A nanobody against an acidic loop of a DUF2185 domain-containing protein

An aspartate closes a run of acidic residues in a loop of the target, a DUF2185 domain-containing protein from Comamonadaceae. This loop and the neighbouring strands and helices formed the site for a nanobody. All structures and binding outcomes described here were computed, and none came from an assay.

The target sequence was: MTWNFLQPRNLAVITTNRVVAGENEVLHVSHDEDDGGWQFLDGAAFAEADALVVGLGRMIDSDPTLAELADLPEGFVAKRRSKSDAWVRERRV

The starting nanobody was: QVQLQESGGGLVQAGESLRLSCAASGGISSFYGLGWFRQAPGKEREFVASIYRDRPTTYAMDFVKGRFTISRDNSKNTLYLQMNSLKPEDTAVYYCAAKYRRSLSWVESGIDYWGQGTQVTVSS

Predicted structure:
Amino acid sequence: MTWNFLQPRNLAVITTNRVVAGENEVLHVSHDEDDGGWQFLDGAAFAEADALVVGLGRMIDSDPTLAELADLPEGFVAKRRSKSDAWVRERRV
Amino acid sequence: QVQLQESGGGLVQAGESLRLSCAASGGISSFYGLGWFRQAPGKEREFVASIYRDRPTTYAMDFVKGRFTISRDNSKNTLYLQMNSLKPEDTAVYYCAAKYRRSLSWVESGIDYWGQGTQVTVSS
Repeated sequence: MTWNFLQPRNLAVITTNRVVAGENEVLHVSHDEDDGGWQFLDGAAFAEADALVVGLGRMIDSDPTLAELADLPEGFVAKRRSKSDAWVRERRV
Repeated sequence: QVQLQESGGGLVQAGESLRLSCAASGGISSFYGLGWFRQAPGKEREFVASIYRDRPTTYAMDFVKGRFTISRDNSKNTLYLQMNSLKPEDTAVYYCAAKYRRSLSWVESGIDYWGQGTQVTVSS
């Protein structure tokens, strides 16, 4: 398998308990400008208690369609309506 | 300037426990995030666990969740990592880290202070 991210597989990234549980798909991805962090979210509001930290590699292994976002610049988000839809990228306001 | 110094590392058998401490010479209350990282020989340093000011929830990577517990004692300016049910793959140098940035993320470029590291070795 090809690893296309500049960051290593063990980079700690933010997700939610519902995403990890497989209850919700990753539909919103951000590469944060202020600290270079990554978030892999389902697009719904979540409480801080619902946030989880996992390895970047685990996210990609569970959903290979996320690998397409390896070149998402800092300060951008990618959104899609479903796992089968194309990503739409936009600068975070 | 803050200095972070880890202690409590050592050689243990698989299944045993260790508690790491991280003393902060400037106090820990001004930091938003406090965390632990580890680096095994020949591997990149990886996030282990974090605790945040003003948040009740602590966070840990899935490979240690349920086994490792991060905590702090503000009166002693000390961050802790309780490591239970240790496995040989937990063998690494463990570093404490502190940051001012109010973010859950732990990208290394955003970390303000690192400790010197303490060796943990878990024999099979």

Residues were numbered sequentially along each chain, without an antibody numbering scheme. In the starting model, the nanobody's CDR3 met that aspartate, D35, through R101, S103 and V107. Its framework residues F47 and M61 and its CDR2 residue Y59 lay against the target's strands around V53, while its R55 and D62 formed salt bridges with the target's E48 and R58, respectively. Each variant was made from the best design so far, called the template, and compared with it. Replacements always refer to the nanobody.

With R55N/S105H, predicted binding held steady. In CDR2, asparagine exchanged the salt bridge to the target's E48 for a hydrogen bond. In CDR3, where serine had only grazed the target, histidine rested against I14, D35, G37, W38 and Q39 and hydrogen-bonded to the W38 backbone. A gain may have offset a loss, or both may have mattered little. Neither replacement was kept.

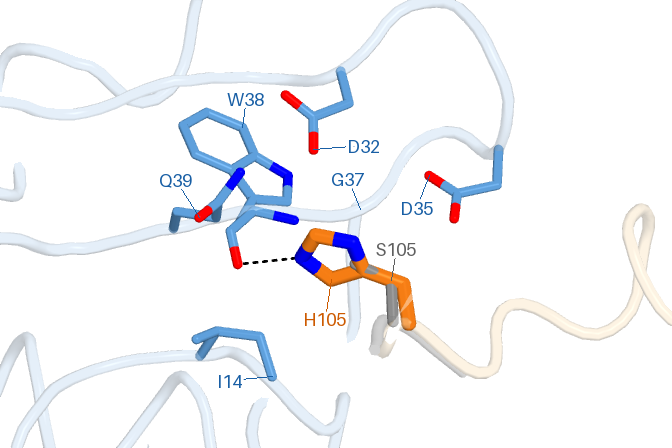
S105H near target I14, D35, W38 and Q39, with the old side chain in gray, the new one in orange and target residues in blue. Throughout, dashed lines are the polar contacts of just the one model drawn; some don't hold up in repeat predictions, and the text doesn't count them.

T57N/V107L was predicted to be affinity-neutral. Position 57 in CDR2 remained at the fringe, near the target's A49. In CDR3, the longer leucine lay against the target's L11 and G36, whereas valine had touched D35. Leucine suits a nonpolar neighbour such as L11, but the pair brought no net benefit, and the template was unchanged.

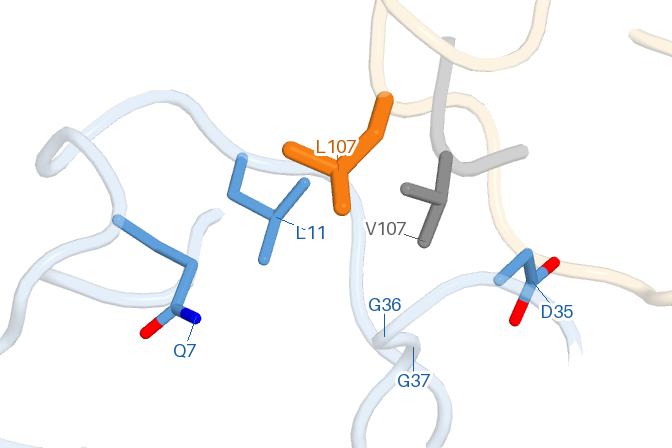
V107L beside target L11, D35 and G36.

For R101K/G110R, both in CDR3, predicted affinity rose sharply. Lysine 101 still touched the target's D34 but lost arginine's hydrogen bond to its backbone and the contact with D35. At position 110, where glycine had made no lasting contact, arginine hydrogen-bonded to the backbone of the target's E33 and D34, lay against D35 and formed a salt bridge with E74. A long cationic side chain with several hydrogen-bond donors suits such an acidic patch, although this pair alone could not apportion the credit. The variant became the template.

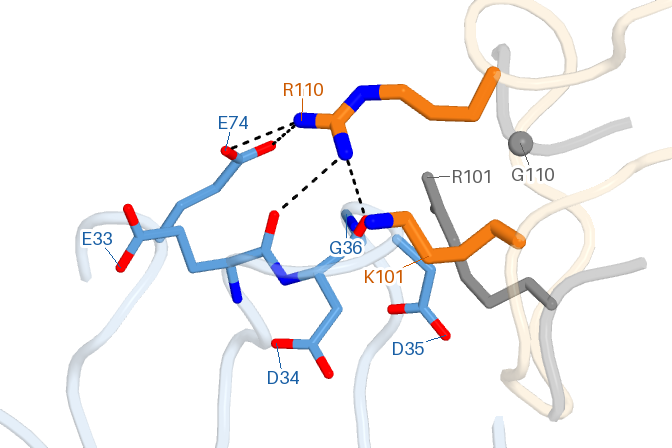
G110R and R101K beside target E33, D34, D35 and E74.

The S103Y/S105R variant was predicted to bind much worse and was discarded. Both CDR3 serines had been hydrogen-bonded to the target's D35 and nestled against it. The variant could not be placed reliably on the target, so its contacts were unknown. The larger side chains may have crowded a close approach to D35, despite arginine's complementary charge.

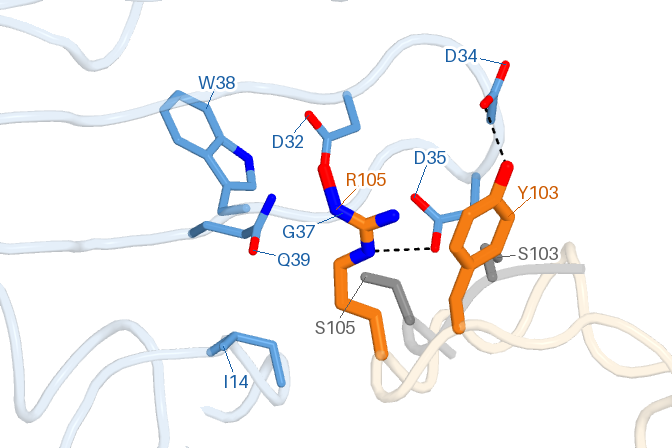
S105R and S103Y near target D34, D35, G37 and W38.

With T57N alone, modelled binding remained level. Asparagine leaned on the target's E48 as threonine did in this template, although the hydrogen bond from the nanobody's S105 to D35 disappeared. Either small polar residue seemed acceptable at this edge, and threonine stayed.

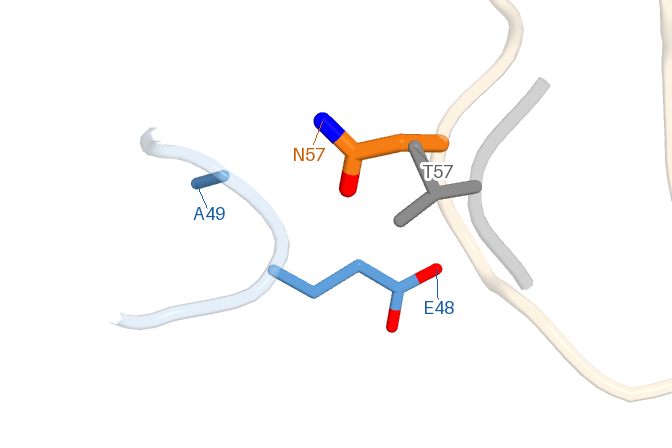
T57N beside target E48 and A49.

Y59L/R110D was strongly affinity-reducing in the prediction, and was not adopted. Tyrosine 59 had covered the target's A51 and V53, and arginine 110 had engaged the acidic loop and E74. No dependable binding arrangement emerged for the variant. Aspartate would be expected to repel that patch, and leucine offers less surface than an aromatic ring, so either could have contributed.

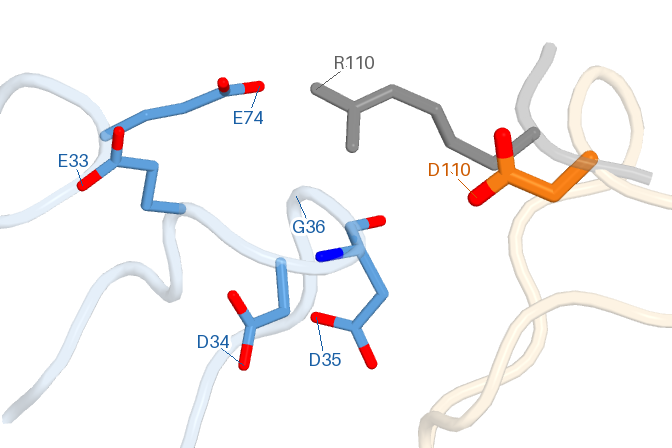
R110D near target E33, D34, D35 and E74.

For R55Y/T57I in CDR2, computed affinity fell. Tyrosine 55 still touched the target's E48 but could not form the salt bridge, and isoleucine 57 contacted A49 where threonine had met E48. Since R55N/S105H had tolerated losing that bridge, charge alone was an incomplete explanation. More hydrophobic side chains may simply have suited the glutamate poorly. The template was retained.

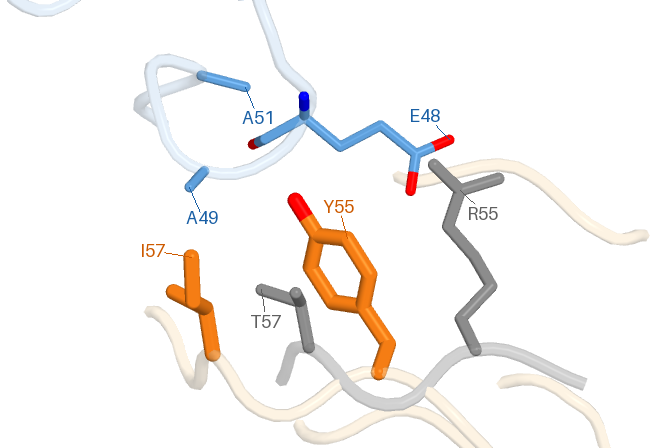
R55Y and T57I beside target E48, A49 and A51.

The R110K variant was expected to bind less well, and arginine was kept. Lysine preserved the positive charge and the contact with the target's D35, but lost the hydrogen bonds to the E33 and D34 backbone and the salt bridge to E74. This single replacement suggested that the position needed arginine's reach and its broad guanidinium group, which can serve several acceptors at once.

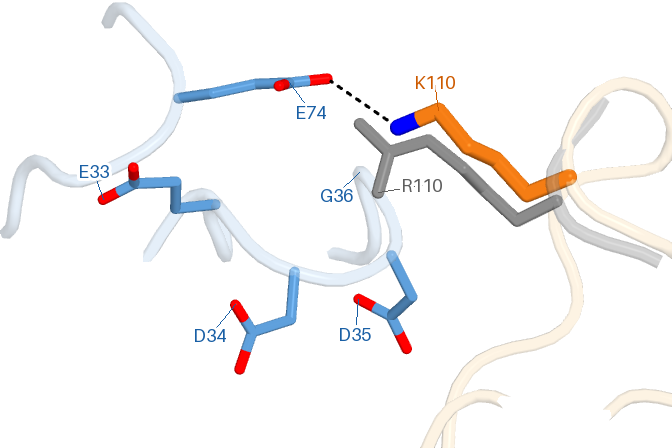
R110K near target E33, D34, D35 and E74.

With V107R, predicted binding deteriorated markedly. Valine had sat against the target's G36. Arginine added contact with D35 and a salt bridge to E74, while the nanobody's S103 lost its packing against D35. The new bridge looked attractive, but the nanobody's R110 already paired with E74, and a second arginine may have competed with it or crowded the loop. Valine remained.

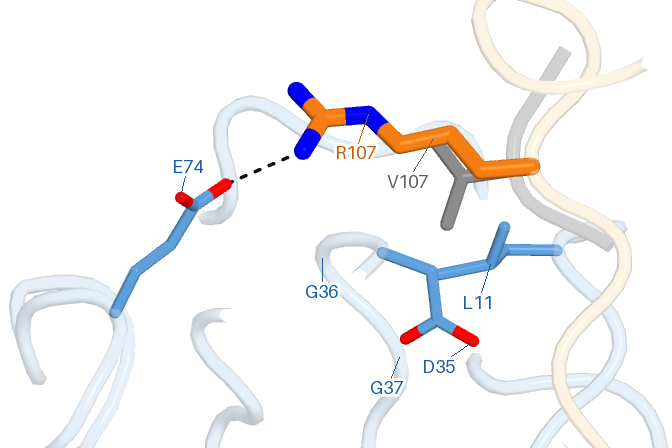
V107R near target D35, G36 and E74.

K101V was predicted to be affinity-enhancing and was carried forward. Lysine had rested on the target's D34, which valine only brushed. Elsewhere, the nanobody's D62 gained a backbone-to-backbone hydrogen bond with V53 and contact with V54, and its K65 reached L52. The local contacts did not explain the gain, though the shorter side chain may have let the framework settle more closely. An acidic neighbour evidently did not require a basic partner here.

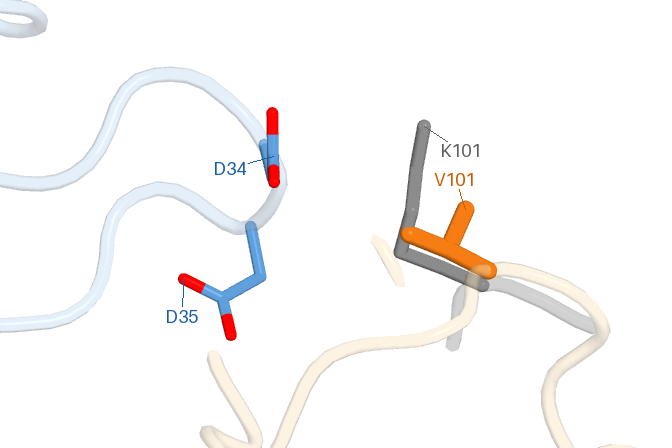
K101V beside target D34 and D35.

For Y59D/V107A, modelled affinity fell steeply, and the nanobody shifted on the target. Aspartate 59 kept contact with the target's V53 but lost A51, and alanine 107 touched D35 instead of G36. The nanobody's R55 and T57 lost their polar bonds to E48, although its Y32 gained one. Both replacements removed nonpolar surface, and one put a charge against a hydrophobic strand, which plausibly loosened the fit. Neither was kept.

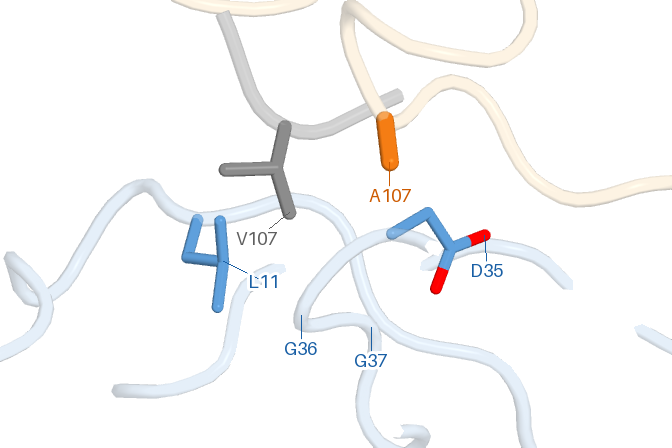
V107A near target L11, D35 and G36.

The R110Y variant was predicted to bind far more weakly and was set aside. Tyrosine lay along the target's D34, D35 and G36, but arginine's hydrogen bond to the E33 backbone and salt bridge to E74 were gone. The nanobody's D62 also lost its hold on V53 and V54. Filling the space was apparently no substitute for those polar interactions.

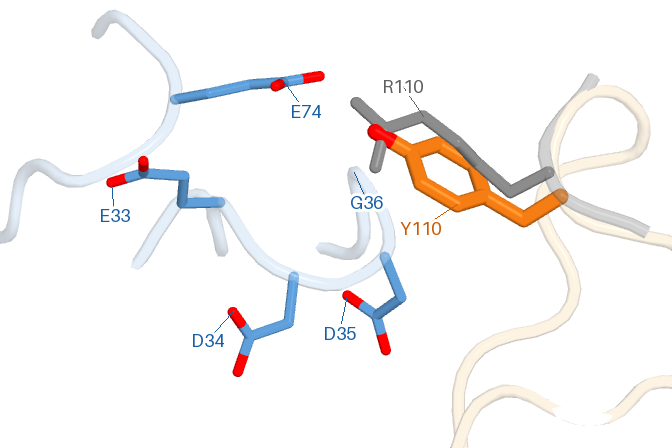
R110Y beside target E33, D34, D35, G36 and E74.

With V107L/R110G, computed binding weakened greatly, leaving the template in place. Valine had touched the target's G36 and arginine had linked E33 with E74, but the variant's position on the target was uncertain. Leucine 107 had been tolerated in an earlier background, so removal of the arginine was the likelier cause.

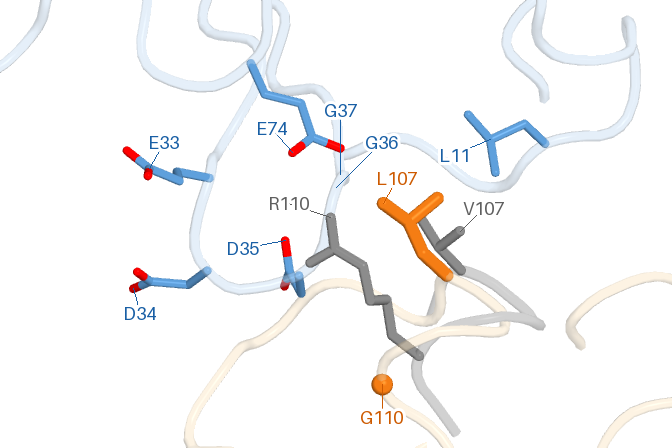
R110G and V107L near target L11, D35, G36 and E74, with the variant laid onto the earlier design's pose.

S105Y was modelled as strongly affinity-reducing and was dropped. Tyrosine spread across the target's I14, D32, D35, G37 and Q39, hydrogen-bonding to D32 and Q39. However, the backbone hydrogen bond from position 105 to D35 was lost, as was the packing of the nanobody's S103 on D35. Histidine had been tolerated in the starting design alongside R55N, so size was no absolute barrier. In this template, the ring may have displaced CDR3 from interactions worth more than those it added.

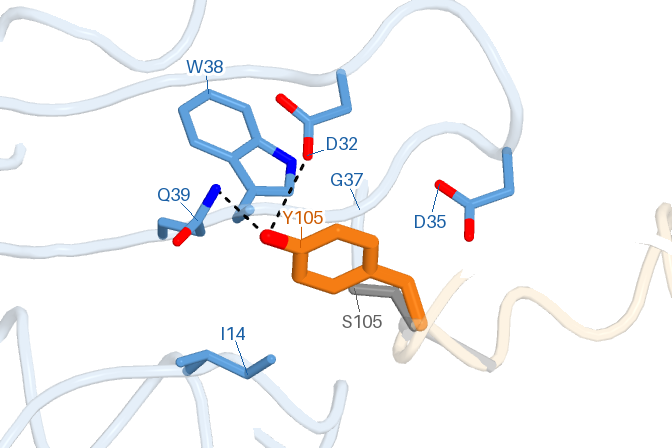
S105Y among target I14, D32, D35, G37 and Q39.

For I28L/S105G, predicted affinity rose, and the variant became the template. Position 28 in CDR1 made no persistent contact with either side chain. Glycine 105 gave up serine's packing on the target's D35 but kept the backbone hydrogen bond, and the nanobody's V107 gained contact with L11. Glycine's flexibility may have helped CDR3 fit, although an indirect contribution from leucine 28 could not be excluded.

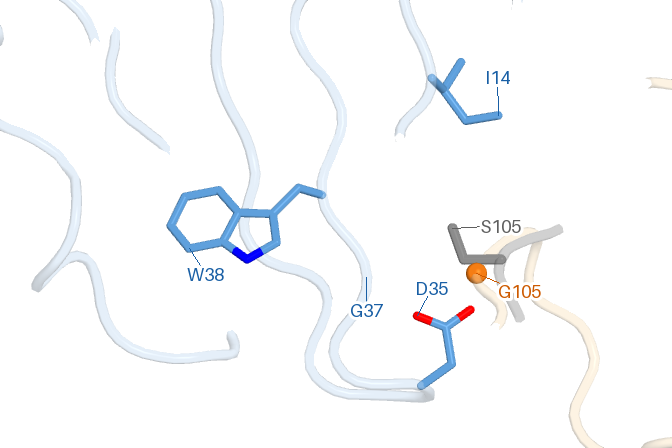
S105G near target I14, D35, G37 and W38.

The V107L/R110L variant was expected to bind much worse and was not retained. Valine had lain against the target's L11 and G36, and arginine had engaged E33, D34, D35 and E74. The model gave no trustworthy placement for the variant. Leucine 110 offers neither charge nor side-chain hydrogen bonds, which probably mattered, though the replacements were not separated.

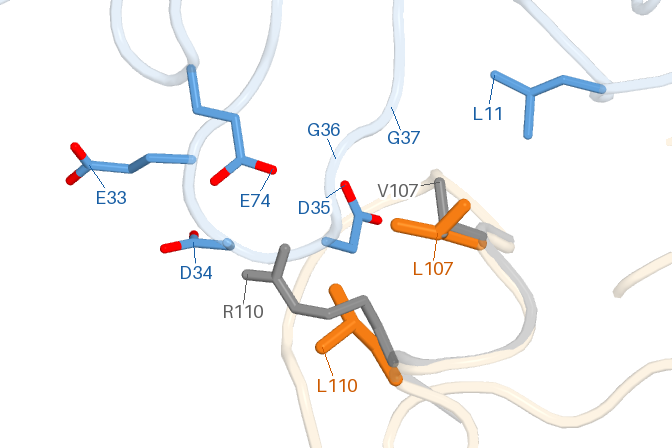
R110L and V107L near target L11, D35, G36 and E74.

The best design overall carried I28L/R101V/S105G/G110R relative to the start. It was predicted to bind far better than the starting nanobody, with a confidently modelled interface.

Its sequence was: QVQLQESGGGLVQAGESLRLSCAASGGLSSFYGLGWFRQAPGKEREFVASIYRDRPTTYAMDFVKGRFTISRDNSKNTLYLQMNSLKPEDTAVYYCAAKYVRSLGWVESRIDYWGQGTQVTVSS

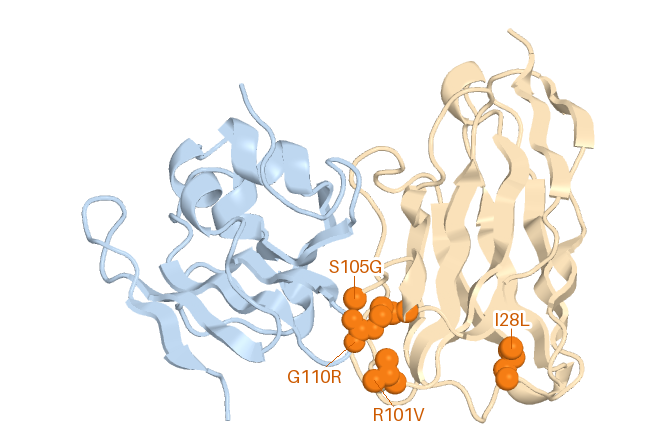
The whole final complex, with the target in pale blue, the nanobody in pale orange and side chains differing from the start as orange spheres.

Taken together, the predictions favored a binder that surrounded the target's D35 with a salt bridge from K99, a hydrogen bond from S103 and backbone hydrogen bonds from residues 104 and 105. The clearest side-chain preference was for arginine at 110, spanning the target's acidic loop and E74, where even lysine fell short. Nearby, compact residues were favored: valine at 101 and 107, and glycine at 105, the last supported only in combination with I28L. The nanobody's F47, Y59 and M61 supplied aromatic and nonpolar cover for the strands around V53, flanked by salt bridges from R55 to E48 and from D62 to R58, although these positions were varied only in pairs or not at all. The predictions argued against replacing R110, adding an arginine at 107 or placing tyrosine at 105, and, less directly, against bulk at 103, loss of the ring at 59 and hydrophobic replacements facing E48. Added contacts did not compensate when the interactions around D35 were disturbed.